Q: A leucine near the end of one target helix sits ringed by binder side chains in the starting model. The target is an Hpt domain-containing protein from Salinimonas sediminis, and its partner is a 94-residue minibinder.

Target: MCFCRLTNVCIRLKQAAETNWRRPTNPLFVFLVENIMSELLPIWDQSGALQRLMNKEALLQRVLLMFLDQAEPRLMEIRADINQGRISQAKATTHMLKGSAGEVGAMRLHASLGRLEACLISEPARAADLYNTVAYNYQLFVNEAKHNA

Starting binder: SSAKTLKEMAVFLLRVALEPGMPSKEEIKEILEKSGISEEAKKILNELLEEVPVKDLAILGKAVTLVFKEVERKGMPIEEAVKEVKEIYKELTQ

Here is the predicted structure of the unmutated complex.
């Protein structure tokens, strides 16, 4: 069987490995590995979210709608704050959105928000790339939620 | 199940690949032994760590991730899955 899904990620992973993955901080290498790791998470863990809400499907639907209403404006705020160097504001908004993503079961989005939050503290130079991953995972979640609605 | 074993393997490999201290194979095997993953996953990883250089752990983790996604959808015996991992790893490292 042909593995036609071998992608630019694999090429970039080879390039990063050849340039010395043993360096303590290679932002491209870390970014690529973290993206691979997110592929092991569900886009939407609906059953886990439902269980945490005591199996009340109407409640999950309500929490989901509230999340979808607020998430895009919050993401736009995070992007603007990053671009303007308002790191404390970006971190606070990221933290709040991370909690909401976890509640609805958006596991890839939740994980990428956690990485962005940590990065804003320790390595703000990576913030733009991690924000792009967050935005991508948000779109995956929205598509998944609409498809199953 | 094969999918669960592969997921445990992929998570371990990717996490170790991010270790800033650049552990030796001996240190990686110690971390593996103390991990909470299944004995089946530990056995397979020990064998793979003999064949794969430390610099390629992230690439190996990618190969395991690709096979995990395939096994999750259609199922596959673990021995066949490991063979597929090695084939993909070869393709990624040529």

How do they fit together?

A: Every structure and binding verdict here is computed, and none is measured. That leucine is target L40, touched by binder K7, A10, T65 and F68. The binder's helices 1 and 4 cover it and the greasy stretch around target I36, while helix 5 reaches target F3, L6 and C10. Each trial mutates the incumbent, the best binder so far.

Q: Is predicted binding better after V11A+L66Y, or not?

A: Better, yes, and this becomes the incumbent. Position 11 in helix 1 only grazes target L40, before and after. In helix 4, L66 hardly reaches target L6, whereas Y66 rests against it, as binder K62 now does. The larger ring plausibly helps, though neither mutation is tried alone.

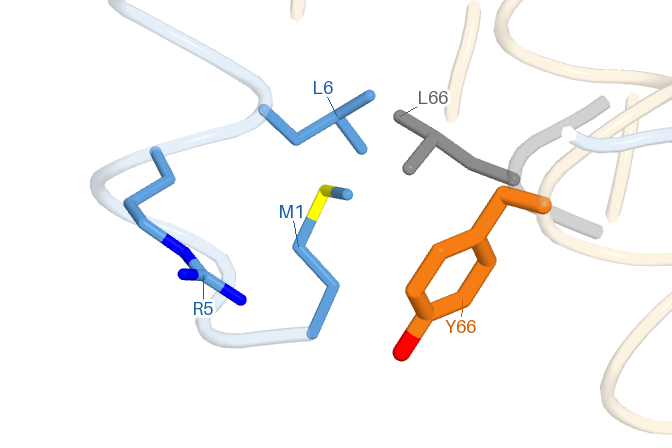
L66Y near target M1, R5 and L6, with the old side chain gray, the new one orange and target residues blue. Only one of the repeated predictions is pictured each time, with dashes for its possible hydrogen bonds; some don't hold up in repeat predictions, and the text doesn't count them.

Q: Is the T65N variant expected to bind the target worse?

A: Yes, far worse, with no reliable pose. T65 in helix 4 lies against target I36 and L40. Asparagine replaces its branched, partly nonpolar side chain with an amide, probably a poor match for these greasy neighbours.

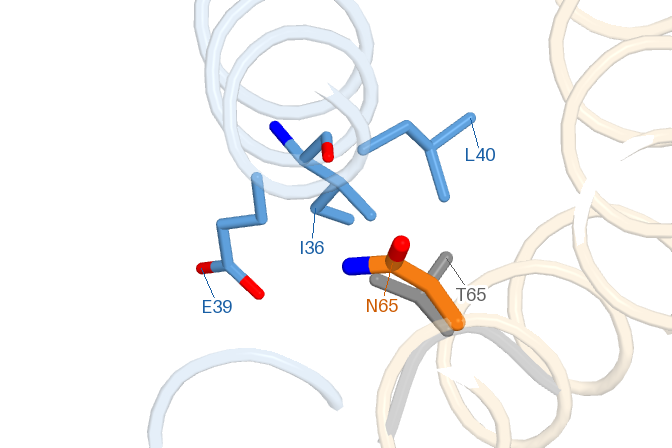
T65N overlaid on the incumbent's pose, near target I36, E39 and L40.

Q: Hypothetically, would P20D+A58R make this binder worse at binding or better?

A: Much worse, as predicted, and the complex cannot be placed confidently. Loop residue P20 only brushes target P24, but A58 in helix 4 nestles against target L13 and F29. A long, charged arginine may not fit there, though the aspartate could share the blame.

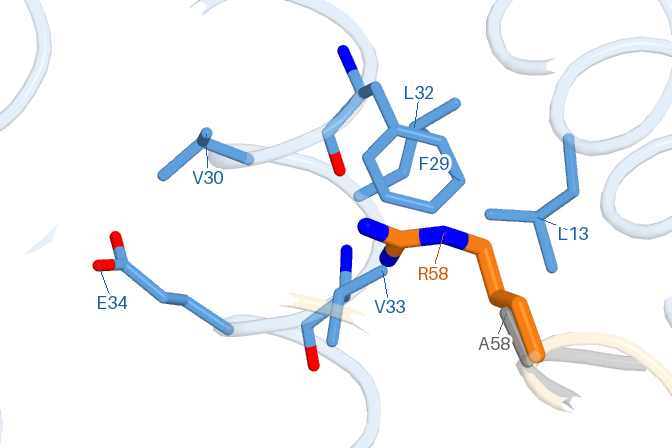
A58R overlaid on the incumbent's pose, near target L13, F29 and V33.

Q: Does A10L+L92F improve predicted binding, or not?

A: It doesn't. It's far worse, and no convincing pose emerges. Binder A10 touches target L40, and L92 in helix 5 meets target L6, T7 and C10. Both replacements are hydrophobic but bulkier, so crowding at either site is plausible.

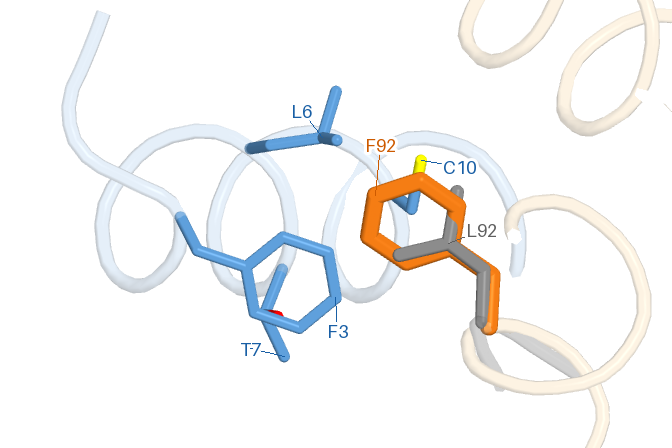
L92F overlaid on the incumbent's pose, near target L6, T7 and C10.

Q: Is F68S predicted to bind worse?

A: Yes, much worse, without a dependable pose. The F68 ring in helix 4 covers target L40. Small, polar serine cannot supply that surface, which suggests the hydrophobic cover matters.

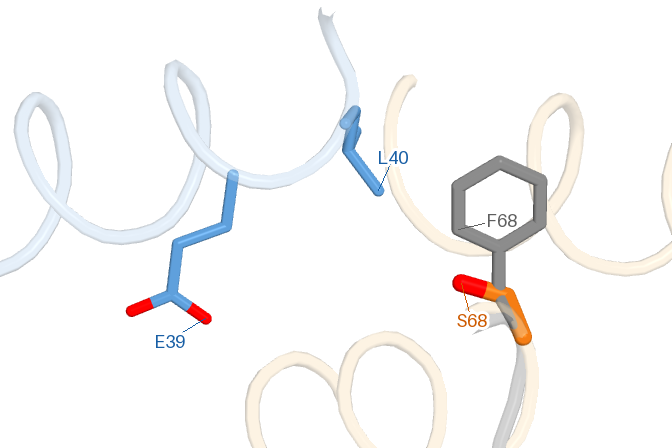
F68S overlaid on the incumbent's pose, near target E39 and L40.

Q: Would A10Y+A58L make modelled binding worse or better?

A: Far worse, with no trustworthy docking. Binder A10 faces target L40, and A58 faces target L13 and F29. Both alanines may occupy tight spaces, but the paired mutations cannot show which one objects to bulk.

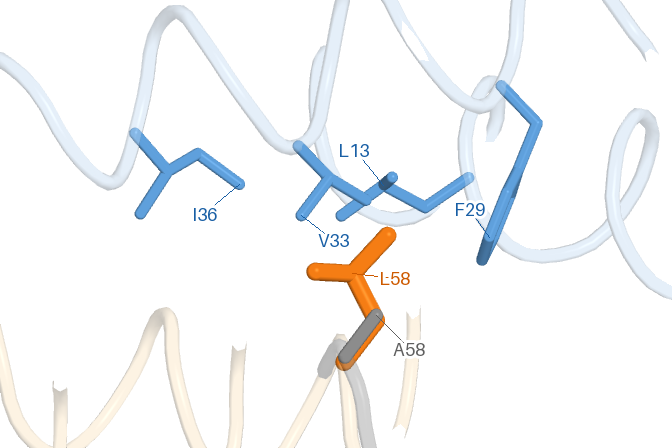
A58L overlaid on the incumbent's pose, near target L13, F29 and V33.

Q: Is binding expected to be better after T93I, or not?

A: Not better; about unchanged, so the incumbent stays. T93, at the end of helix 5, skims target K14. I93 hydrogen-bonds to it through the backbone, a contact that needs no particular side chain.

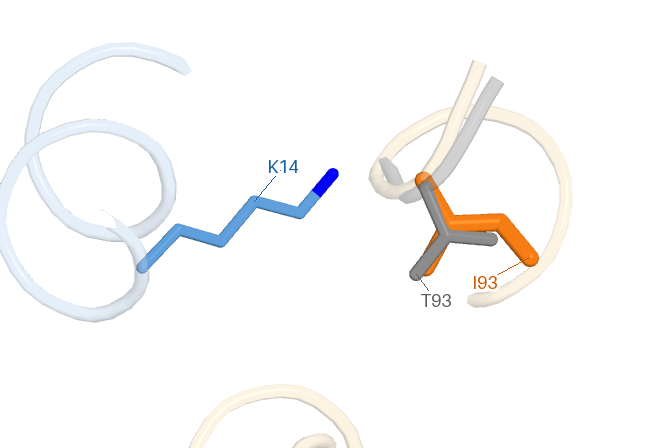
T93I beside target K14.

Q: Is the E19P variant going to bind worse in the prediction?

A: Yes, far worse, and its placement is uncertain. Loop residue E19 scarcely meets target P24, so contacts don't explain this. Proline may distort the backbone just after helix 1.

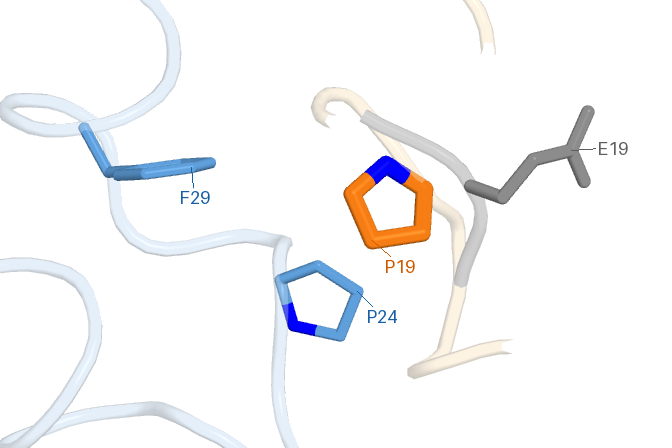
E19P overlaid on the incumbent's pose, near target P24 and F29.

Q: Would M22V+K62I leave predicted binding worse or better?

A: Neither, so it is not kept. Loop residue M22 brushes target W21 and P24, while V22 makes no lasting contact. K62 in helix 4 touches target L6, C10 and I36 and forms a salt bridge with target E39. I62 touches just target L13 and I36, so that bridge seems dispensable.

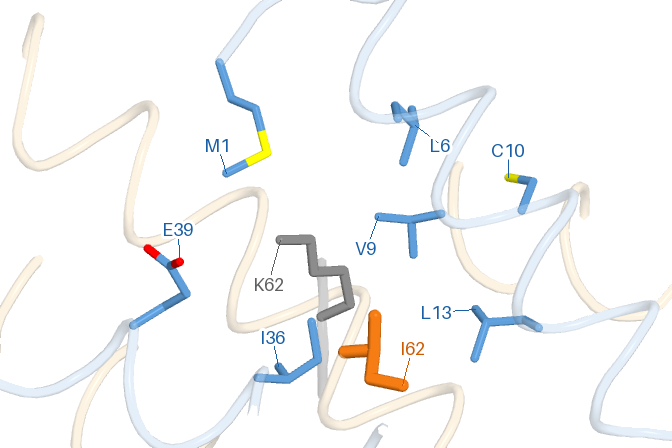
K62I near target L6, C10, L13, I36 and E39.

Q: Is modelled binding better after A17W+I59L, or not?

A: No, it's far worse, with no credible pose. A17 in helix 1 grazes target F29, and I59 in helix 4 sits against target C10 and K14. Either tryptophan's bulk or leucine's different branching could spoil the fit.

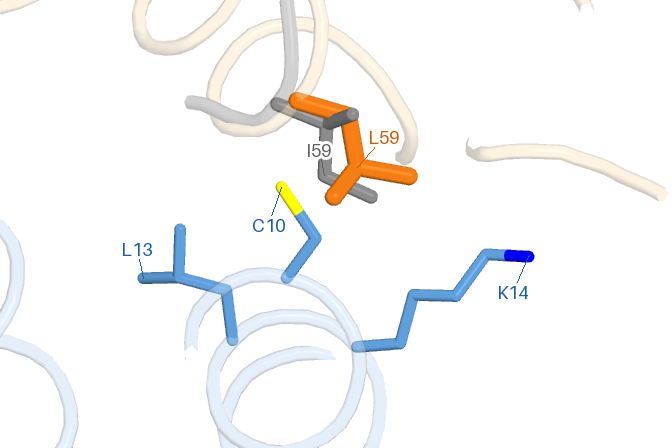
I59L overlaid on the incumbent's pose, near target C10, L13 and K14.

Q: Is the K62A variant expected to bind worse?

A: No, better, and it becomes the incumbent. Alanine gives up the salt bridge and keeps only the contact with target I36. Meanwhile binder Y66 gains target M1 and C2, and binder K69 hydrogen-bonds to the backbone of target E39. A small side chain may let helix 4 settle more snugly.

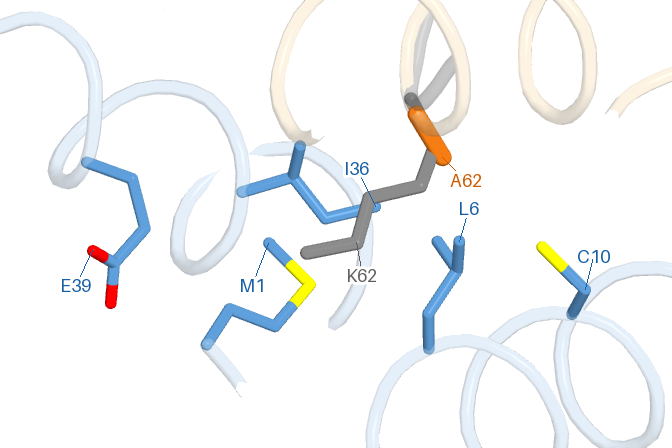
K62A near target L6, C10, I36 and E39.

Q: Hypothetically, would I59W+A62Y make binding worse or better?

A: Much worse, by prediction, and no pose is reliable. Binder I59 meets target C10 and K14, and A62 meets target I36. Large rings on the same face of helix 4 probably hold it away from the target.

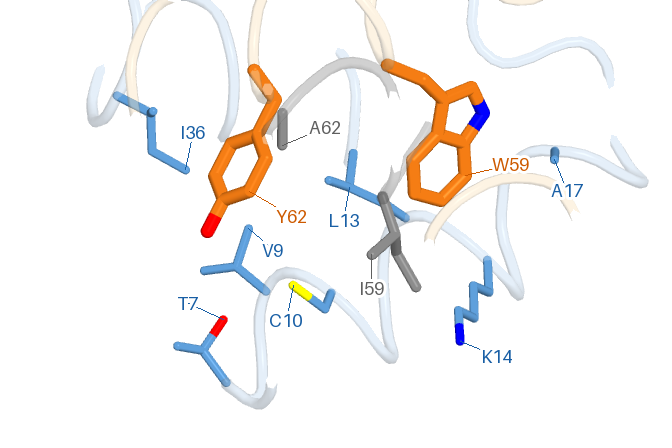
I59W+A62Y near target C10, L13, K14 and I36.

Q: Does A58Y improve predicted binding, or not?

A: No, it's far worse, leaving no confident placement. Binder A58 rests on target F29. This lone mutation, together with the arginine and leucine variants, suggests there is little room beyond a methyl group.

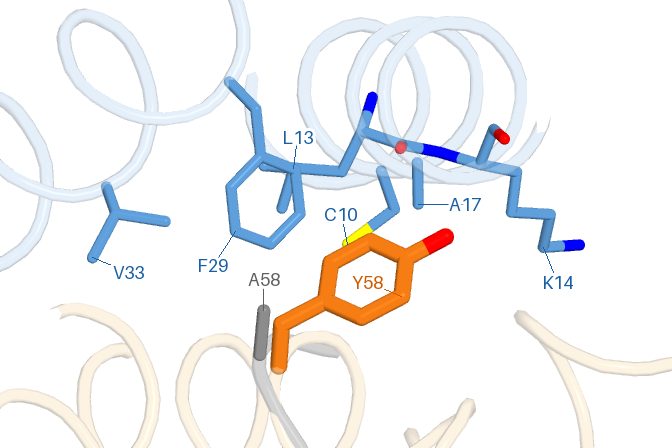
A58Y overlaid on the incumbent's pose, near target L13, F29 and V33.

Q: Is Y66Q+F68I going to bind worse in the model?

A: Yes, far worse. Binder Y66 spreads over target M1, C2, F3 and L6, whereas Q66 merely skims target R5, T7 and C10. I68 hardly reaches target L40, which F68 covers. Binder I59 also loses target C10, and K69 loses its backbone hydrogen bond. Losing either ring could be responsible.

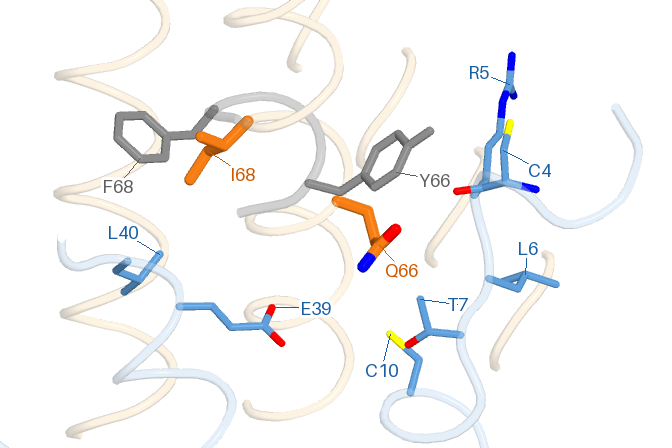
Y66Q+F68I near target R5, L6, C10 and L40.

Q: Would Y66D+K69Q make expected binding worse or better?

A: Worse. D66 swaps the ring's packing for a salt bridge with target R5. Q69 in helix 4 drops lysine's salt bridge with target E39, keeps the backbone hydrogen bond and adds one to target R5. Binder I59, E91 and L92 lose contacts with target C10, F3 and L6, respectively. The new polar links apparently cannot repay the lost packing.

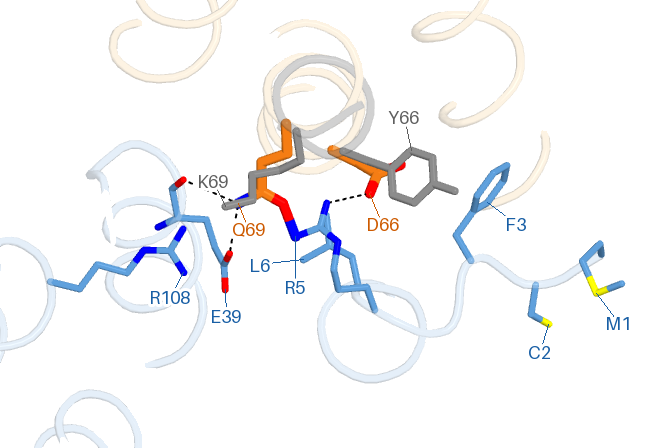
Y66D+K69Q near target F3, R5, L6 and E39.

Q: Is predicted binding better after A11E+T65I, or not?

A: Not better; it's worse. Binder E11 presses on target L40, which alanine only grazes. I65 keeps target I36 and L40 but loses target M1, and binder L14 loses target I36. Either a charge beside leucine or extra bulk at 65 could be the cause.

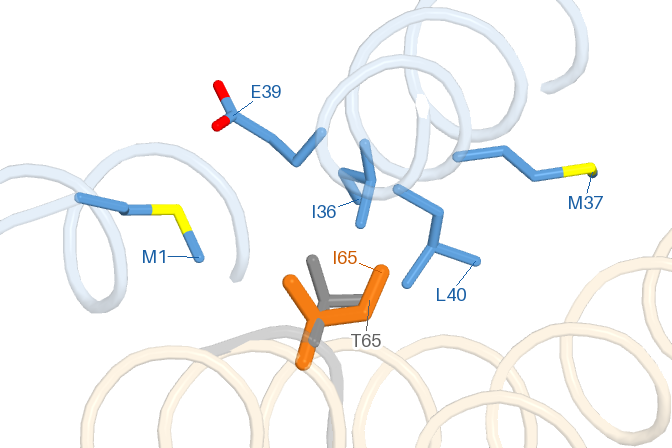
T65I near target M1, I36 and L40.

Q: Is the T65V variant predicted to bind worse?

A: No, about equally, and the incumbent stays. Valine keeps target I36 and L40 and trades target M1 for E39. It shares threonine's shape, so compact branching seems to matter more than the hydroxyl.

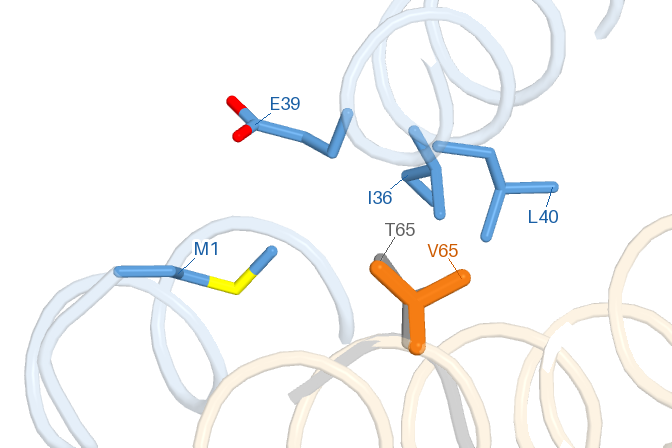
T65V near target M1, I36, E39 and L40.

Q: Would K69N+I88T make modelled binding worse or better?

A: Better, and it takes over as incumbent. Binder K69 forms a salt bridge with target E39 but sits near the like-charged target R108. N69 hydrogen-bonds to R108 instead and keeps the bond to E39's backbone. In helix 5, I88 leans on target F3, while T88 only brushes target F3 and L6. Binder T65 gains target E39, and Y66 loses target M1 and C2. Relieved repulsion is a plausible reason, but neither mutation is isolated.

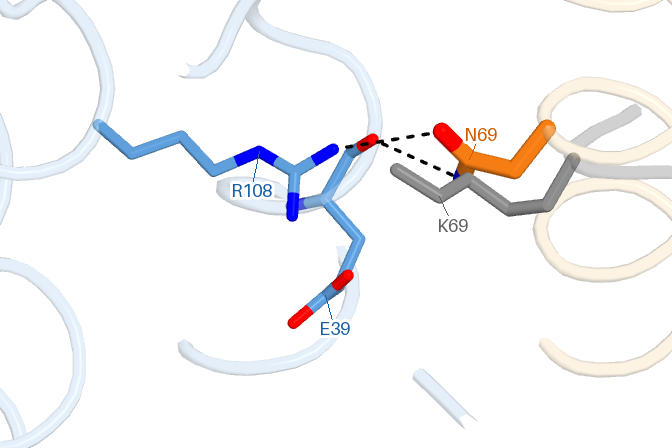
K69N near target E39 and R108.

Q: Which design comes out best overall?

A: The one carrying V11A+K62A+L66Y+K69N+I88T. It is predicted to bind far better than the start, with a confidently modelled interface.

Final binder: SSAKTLKEMAAFLLRVALEPGMPSKEEIKEILEKSGISEEAKKILNELLEEVPVKDLAILGAAVTYVFNEVERKGMPIEEAVKEVKETYKELTQ

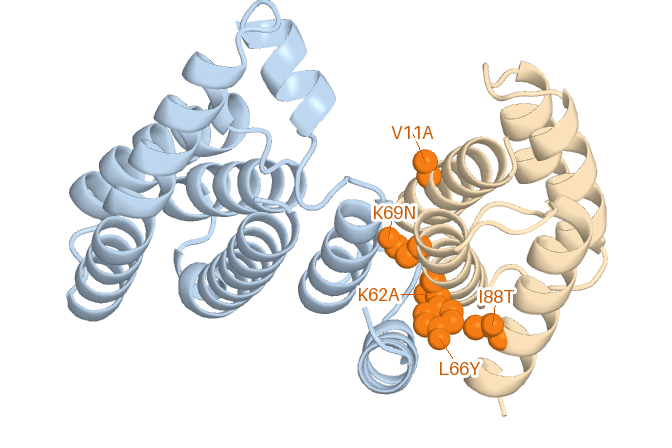
The whole final complex, with the target pale blue, the binder pale orange and side chains that differ from the start as orange spheres.

Q: What does this target want from a binder?

A: The predictions favor a close, mostly hydrophobic fit. Around target I36 and L40, that means phenylalanine at binder 68 and threonine or valine at 65. Alanine suits 58 and 62, and probably 10, although that position only changes in pairs. Tyrosine at 66 covers target F3 and L6, and I59 and L92 hold target C10. Binder L14 and L18 line target V33 throughout, but go untested. At 69, the favored design has a neutral asparagine linking target E39 and R108.

The predictions argue against bulk at those alanines, asparagine at 65, serine at 68, proline at 19, and trading aromatic packing for salt bridges.